# Designing a minibinder against a Rheinheimera DUF2147 protein

The target is a DUF2147 domain-containing protein from unclassified Rheinheimera, possibly a single domain of it.

Target sequence: MFYNAFISLSLIITFVSFPVFSQSCDIAGIWKHAEKDVSLLLDTSLQTIKVKQHSLNAGAQGLTVVKNLLPDVAQPNLWSGDIYSADINAFVPVQLKSPDCTTLLITDNAESKKEILRLIRY

Starting binder sequence: DEEEEEEALDEMDDDELANLLRFAKNVIEGSDDEQRRAIAQRLYDALKRFLRSGKSPRSRRQVRRYFRAFFKELGLDFADPAAPGQQ

Predicted starting complex, target first:
Amino acid sequence: MFYNAFISLSLIITFVSFPVFSQSCDIAGIWKHAEKDVSLLLDTSLQTIKVKQHSLNAGAQGLTVVKNLLPDVAQPNLWSGDIYSADINAFVPVQLKSPDCTTLLITDNAESKKEILRLIRY
Amino acid sequence: DEEEEEEALDEMDDDELANLLRFAKNVIEGSDDEQRRAIAQRLYDALKRFLRSGKSPRSRRQVRRYFRAFFKELGLDFADPAAPGQQ
């Protein structure tokens, strides 16, 4: 005598075949600045975002823009890091968010959450 | 006003400083823009003095000024508010 367990198994298989978005997007790789002709390389093992190519400034390749890039332990698609500020002449703390894994938003760490930088997946 | 503060230079290890020297030299040798070359040359010379002096406070102030100018000239000051009409 068998129950209706087979119907439940079919639903499980359907959900298992759905692509599972990694809780932390794999944000490593090449990102394009939303407005400037600049591409950046995000390297999660080095914990950096560096200039990959700058069409007007070929010598800028490899310059560090963000460092200490670390995933948030509690929130998926949230990272912390330090971005260089020329006005302060220091690396300042920021938050990075990638809610759709194709846009990376960098915001200040104040309650204003002002957008500083917007990157698009190359 | 020269406090022990968290400056970009104080957060850089020797490998990062060497990379910065190399970047400045690459701009000096490869840029077609005379102003960028001049700013990069000032940063390069200041960095060499900074390292040669054992990272003295006086030389640090010079590197800090030219490092800031270098990033602004390259348009890499993403964290700073942009005025309308900037590049």

Nothing here was measured: the structures and all effects on binding are a model's predictions.

## 1. A8→G, L9→F and F71→M

Binder loop residue A8 rests against target Y84, A90 and F91 and shares a backbone hydrogen bond with N89. Binder L9 has no lasting contact, while F71, in helix 3, packs against target L63 and Y84.

Predicted affinity increases, and this mutant becomes the working design. G8 only grazes target A90, F9 stays free, and M71 keeps Y84 but leaves L63. The salt bridge from binder K72 to target D87 also disappears. These losses do not explain the gain, and no single edit can be credited.

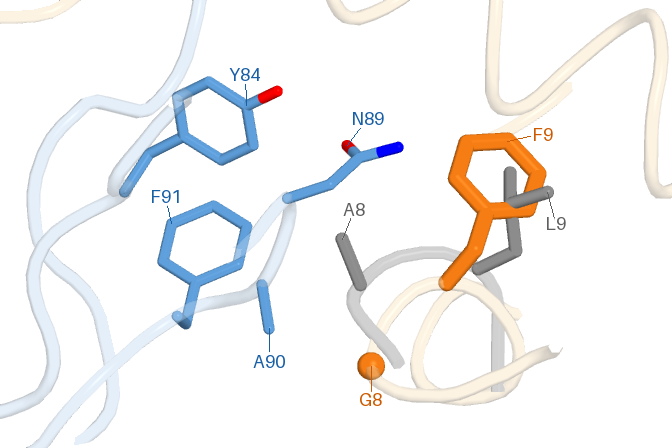
A8→G and L9→F near target Y84, N89, A90 and F91, with old side chains gray, new ones orange and target residues blue. Only one of the repeated predictions is pictured each time, with dashes for its possible hydrogen bonds; the text goes by what most predictions agree on, which may be fewer bonds.

## 2. D77→V

Binder D77, in the loop after helix 3, only brushes target A86.

The edit is expected to hurt greatly and is dropped. No reliable pose emerges for the mutant. So light a contact cannot account for that; perhaps aspartate supports a loop shape that β-branched valine disfavors, displacing the neighbors that grip the target.

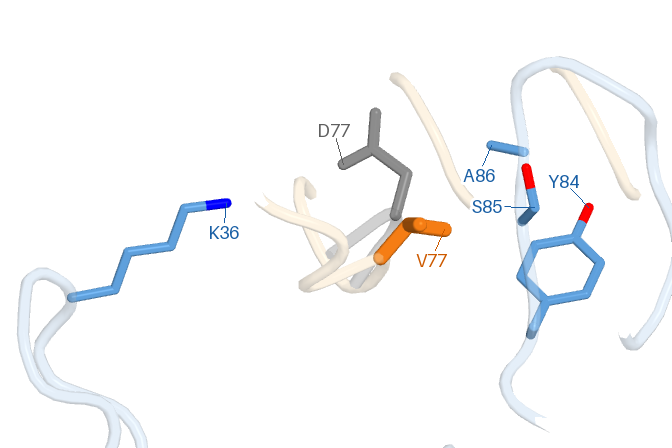
D77→V with target K36, Y84, S85 and A86.

## 3. F67→Y

In helix 3, binder F67 lies against the ring of target Y84.

A large increase in predicted affinity makes this the working design. Y67 still packs on Y84, and the new hydrogen bonds appear elsewhere: binder E16 to target T64, and binder N19 to the backbone of target Q61. Binder F23 trades target L63 for N57, while binder V27 and L76 lose target G59 and V51, respectively. Tyrosine may suit a partly exposed site by keeping the ring and adding a polar tip, though the hydroxyl has no evident partner.

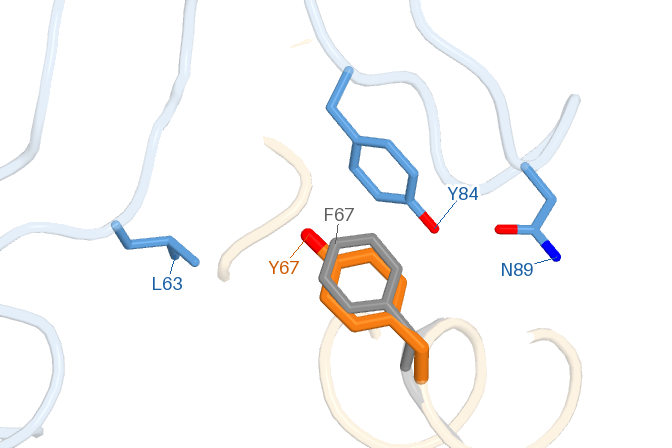
F67→Y beside target L63, Y84 and N89.

## 4. F23→V

Binder F23, in helix 1, now covers target N57, G59 and A60.

Valine is expected to help, and the edit is carried forward. The pose shifts, setting V23 against target A60 and L63. Binder V27 regains target G59, binder N19 moves its hydrogen bond from the Q61 backbone to that of G62, and binder R36 bonds to the backbone of target L56. Binder L74 loses its hydrogen bond to target N57, and binder D77 slips off A86. A smaller side chain probably lets helix 1 settle more comfortably against this glycine-rich stretch.

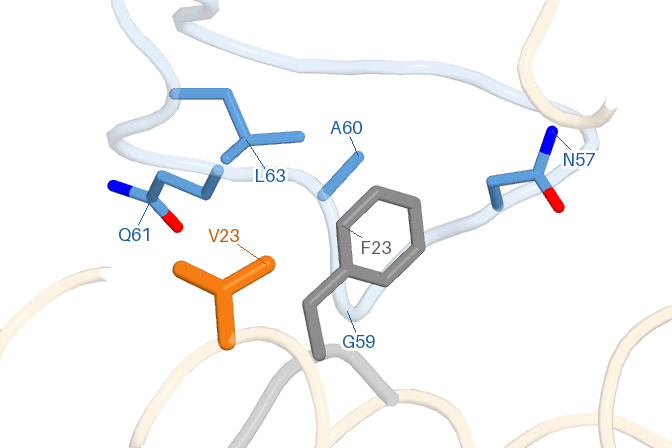
F23→V among target N57, G59, A60, Q61 and L63.

## 5. G8→Y

Binder G8, in the N-terminal loop, makes only glancing contact with target A90.

Predicted affinity is essentially unchanged, so the working design keeps glycine. Y8 skims target N89 and F91 without packing firmly, which suggests that this loop cannot hold a ring in a useful place.

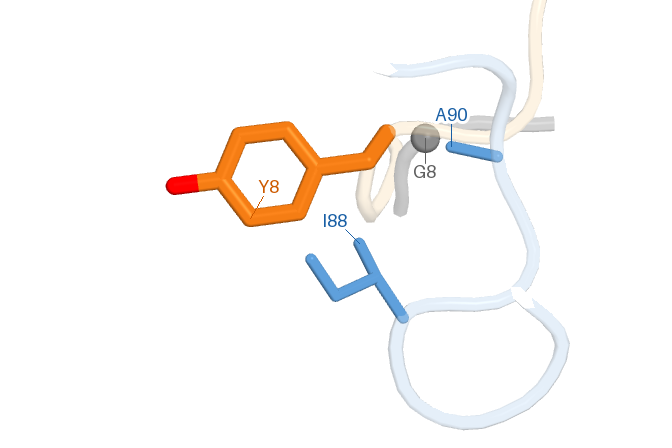
G8→Y near target I88 and A90.

## 6. E7→K

Binder E7 lies in the same loop and has no regular partner on the target.

Reversing its charge makes little difference to predicted affinity and is not adopted. K7 just reaches target A90, and binder E11 forms a salt bridge with target K67. That pair is probably too exposed to water to add much.

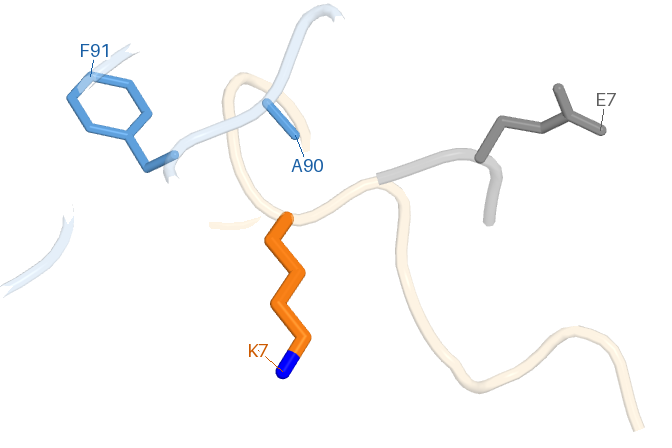
E7→K near target A90 and F91, with the old binder laid onto the new pose.

## 7. G85→A

Binder G85 sits in the C-terminal tail, without persistent target contact.

The edit is expected neither to help nor to hurt, and glycine stays. Binder A85 is equally detached, so its methyl group apparently has nothing to pack against.

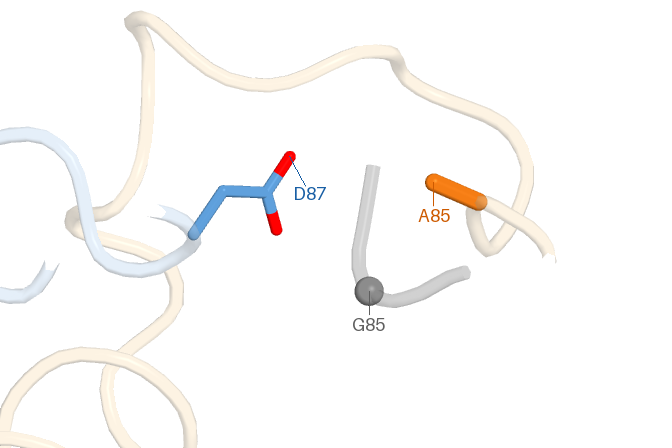
Binder G85→A and target D87, with the old binder superposed on the new pose.

## 8. Y67→R and R68→K

Both positions are in helix 3. Binder Y67 packs on target Y84, while binder R68 lies against target A86 and N89 and hydrogen-bonds to the A86 backbone.

Predicted affinity decreases, and the pair is rejected. K68 preserves the contacts of R68, and R67 still touches Y84 while adding hydrogen bonds to the side chain and backbone of target N89. Binder V23 also gains target G62, and binder F78 gains V38. The extra contacts may not repay the loss of a rigid ring at 67, but the edit at 68 could share the blame.

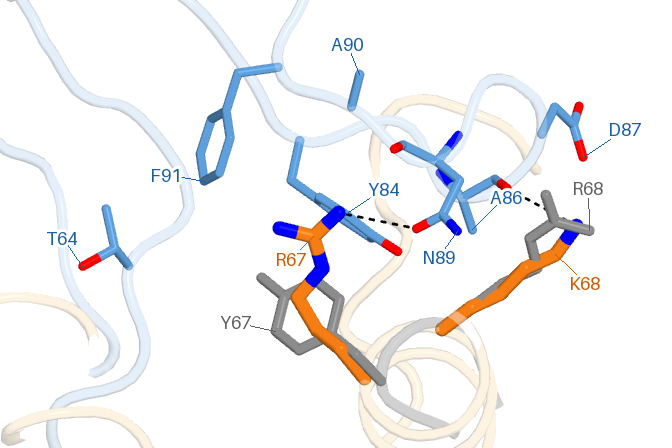
Y67→R and R68→K with target residues including Y84, A86, D87 and N89.

## 9. V23→T

Binder V23 nestles against target A60 and L63.

With threonine, predicted affinity holds steady, and the working design retains valine. T23 keeps L63, while binder L74 picks up A60. Binder R68 gains a hydrogen bond to the target D87 backbone, and binder N26 leaves target G59. Threonine and valine are similar in shape, so compactness seems to matter more here than being fully nonpolar.

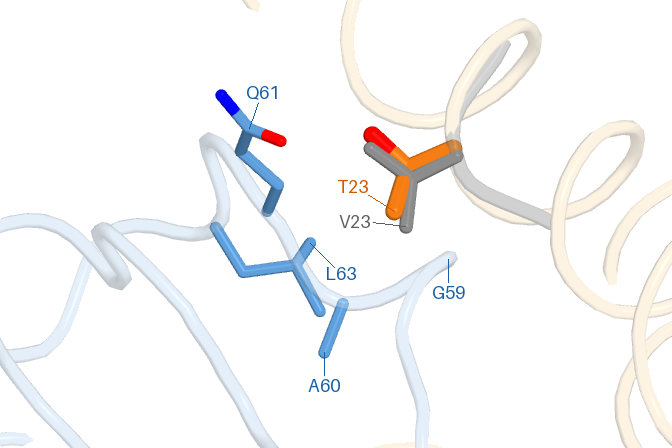
V23→T beside target G59, A60, Q61 and L63.

## 10. F9→P and R36→L

Binder F9 has no stable contact. In helix 2, binder R36 packs on target N57 and hydrogen-bonds to the L56 backbone.

Together the edits are expected to help, and both enter the working design. P9 remains off the target, L36 keeps the N57 packing without the hydrogen bond, and binder L74 gains target A60. Leucine may cover N57 with less flexibility to lose than arginine, or proline may restrain the loop; this mutant cannot separate the two.

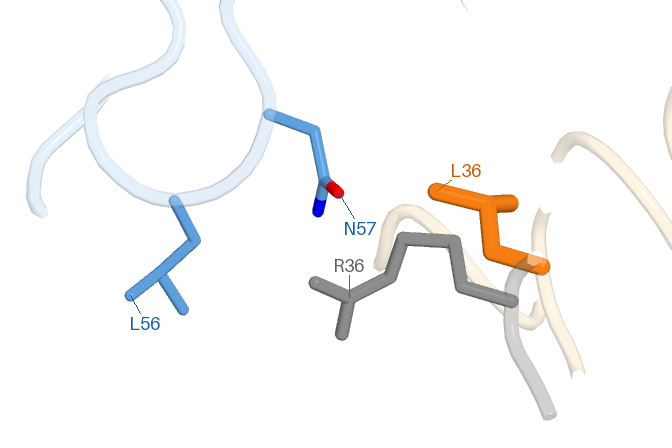
R36→L next to target L56 and N57.

## 11. L36→F

Binder L36 leans on target N57 from helix 2.

Phenylalanine lowers predicted affinity, so leucine stays. F36 touches the same residue, and the contacts offer no explanation. A broad, stiff ring may simply fit less well against this small polar side chain.

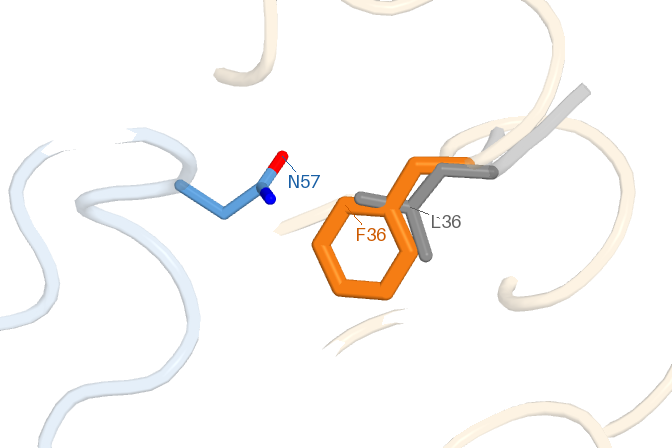
L36→F against target N57.

## 12. P81→D

In the binder's C-terminal loop, P81 lightly touches target D87.

No real change in affinity is predicted, and the edit is set aside. D81 forms a salt bridge with target K36, but the cost of shedding water, or of losing proline's rigidity, may cancel the benefit.

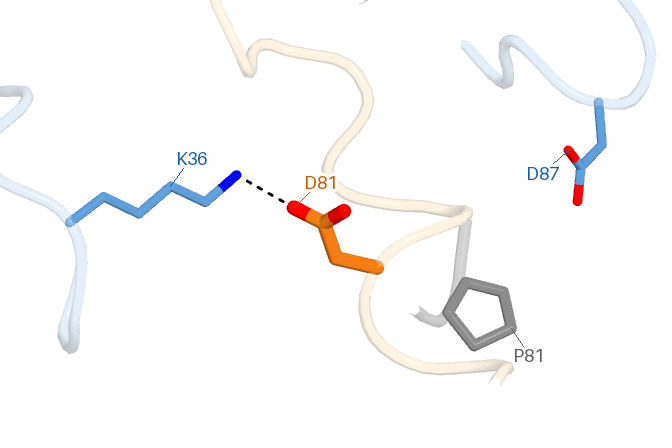
P81→D with target K36 and D87.

## 13. D10→I

Binder D10, in the N-terminal loop, does not consistently meet the target.

The mutant is on a par with the working design in predicted affinity and is not kept. I10 packs against target N89, a polar partner that probably offers little reward for a hydrophobic side chain.

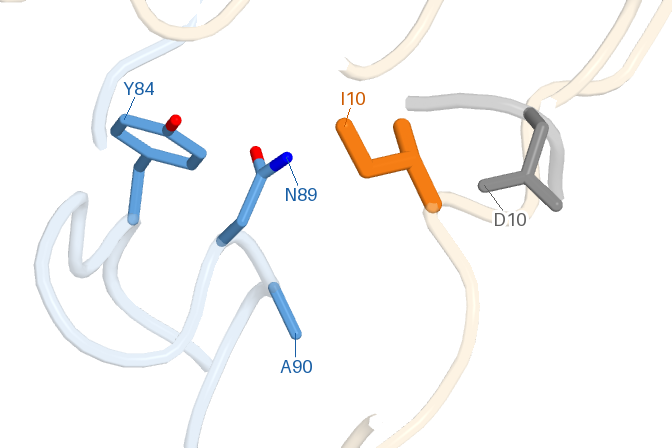
D10→I near target Y84, N89 and A90, with the old binder overlaid on the new pose.

## 14. A83→D

Binder A83 is a tail residue with no settled target contact.

Predicted affinity stays level, and alanine remains. D83 finds no partner either, although binder R64 now packs on target N89. The added charge presumably stays in water.

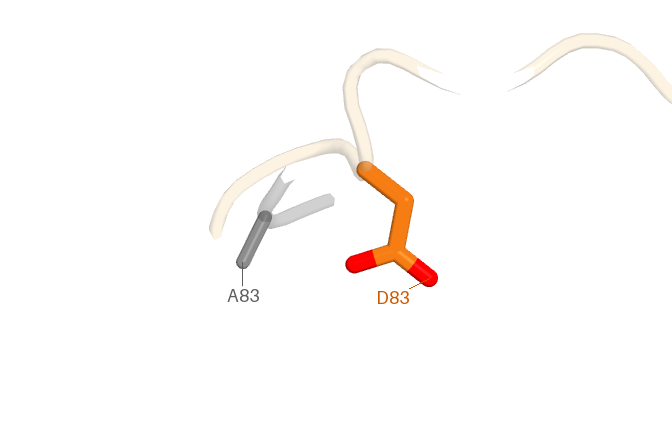
A83→D, with no target residue close enough to draw.

## 15. G30→E

Binder G30, at the end of helix 1, has no sustained contact with the target.

Glutamate is expected to be neutral for binding and is not carried forward. E30 grazes target A58 and G59, neither of which offers a complementary charge.

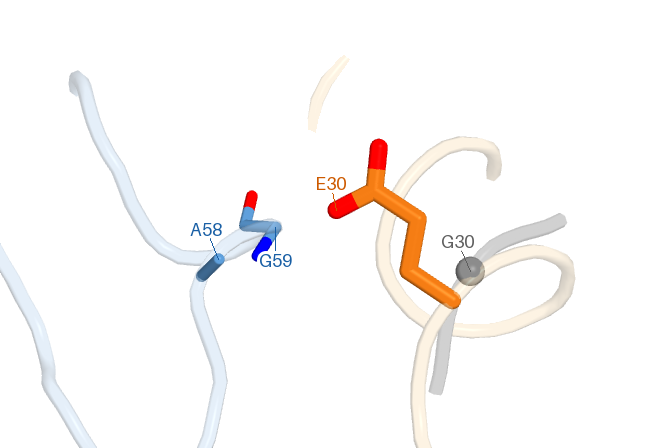
G30→E near target A58 and G59.

## 16. E7→D and G30→E

Neither binder E7, in the N-terminal loop, nor binder G30, in helix 1, engages the target steadily.

The pair leaves predicted affinity about where it was, and the working design stands. D7 and E30 both stay clear of the target, while binder F78 adds contact with target L40. As in the earlier mutants at these positions, the side chains appear too peripheral to matter.

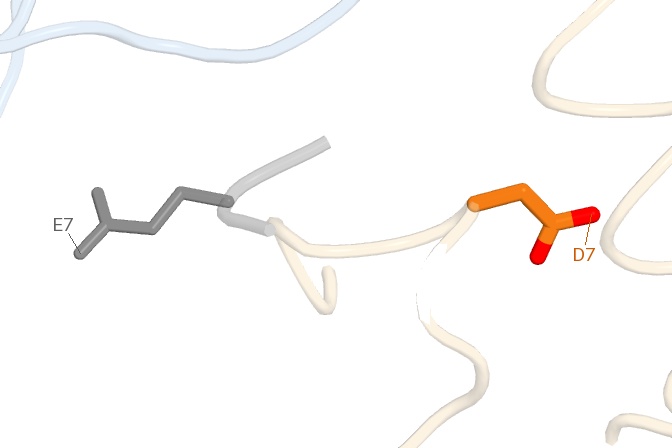
E7→D, with the old binder laid onto the new pose and no target residue near enough to show.

## 17. N19→Q, L36→F and D80→E

Binder N19, in helix 1, hydrogen-bonds to the target G62 backbone, and binder L36 packs on target N57. Binder loop residue D80 lies along target S85, A86 and D87, hydrogen-bonding to S85 and to the backbone of A86 and D87, despite the nearby negative charge of D87.

Predicted affinity decreases sharply, and all three edits are discarded. Q19 and F36 keep their predecessors' partners, but E80 loses its hold altogether. Binder D77 and P81 settle on target A86 and D87, respectively. Farther off, binder N26, S31 and M71 lose target G59, N57 and L63, in that order.

L36→F was already unfavorable alone, though less so. The likeliest additional cause is that glutamate's extra methylene carries the carboxylate past its hydrogen-bond donors, but D80→E is not tested by itself.

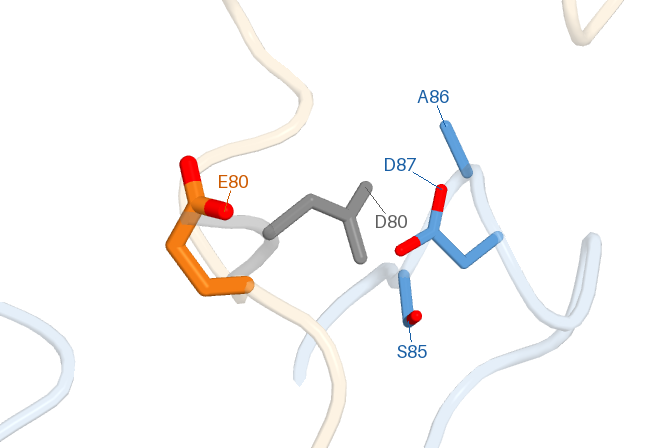
D80→E alongside target S85, A86 and D87.

## 18. P9→L, L20→Y and L36→N

Binder P9 is free of steady contact, binder L20 in helix 1 just brushes target L63, and binder L36 packs on target N57.

This combination is expected to hurt badly and is not retained. Yet each new residue finds a target partner: L9 packs on F91, Y20 packs on L63, and N36 hydrogen-bonds to N57. Binder D77 gains target A86, while binder L74 loses A60. Tyrosine could crowd the area around L63, or asparagine could be a poor substitute for leucine's packing, but the contacts do not identify a cause.

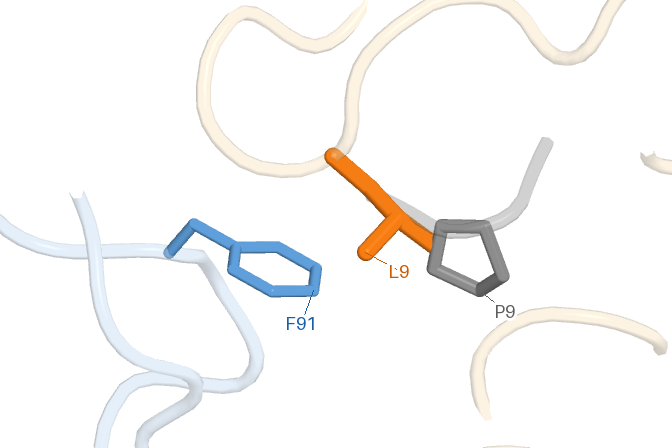
P9→L near target F91, with the old binder superposed on the new pose.

## The best design and what the target favors

The best design is mutant 10, which differs from the start by A8→G, L9→P, F23→V, R36→L, F67→Y and F71→M. Its predicted affinity is far higher than the starting binder's, and its interface is modelled with confidence.

Final binder sequence: DEEEEEEGPDEMDDDELANLLRVAKNVIEGSDDEQLRAIAQRLYDALKRFLRSGKSPRSRRQVRRYYRAFMKELGLDFADPAAPGQQ

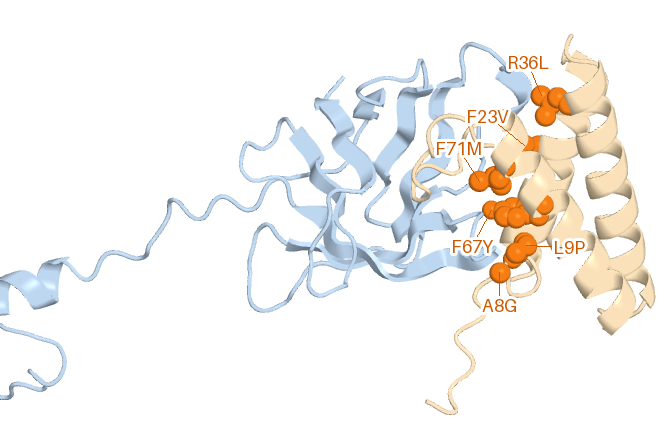
The final complex, with the target pale blue, the binder pale orange and side chains that differ from the start as orange spheres.

The predictions favor nonpolar cover over target L63 and Y84, supplied by binder V23, Y67, F70, M71 and L76. The clearest single-edit preferences are tyrosine over phenylalanine at binder 67, and compact valine or threonine over phenylalanine at binder 23. Against target N57, they favor leucine over phenylalanine at binder 36.

The loop after helix 3 also carries much of the modelled interface. Binder F78 packs on target H33, K36, V65 and L117, and binder A79 on I83 and S85, though neither position is varied. Binder D80 hydrogen-bonds along target S85 to D87, while binder N19 and R68 bond to the target backbone at G62 and A86. The predictions favor keeping aspartate at binder 77 and, less certainly, at 80.

Avoid valine at binder 77 and phenylalanine at 23 or 36, and be wary of replacing the ring at 67 or enlarging 20. Individual edits at binder 7, 8, 10, 30, 81, 83 and 85 bring no predicted gain, even when they add a salt bridge or fresh packing. The predictions favor side chains of the right size at the main interface over extra contacts at its edges.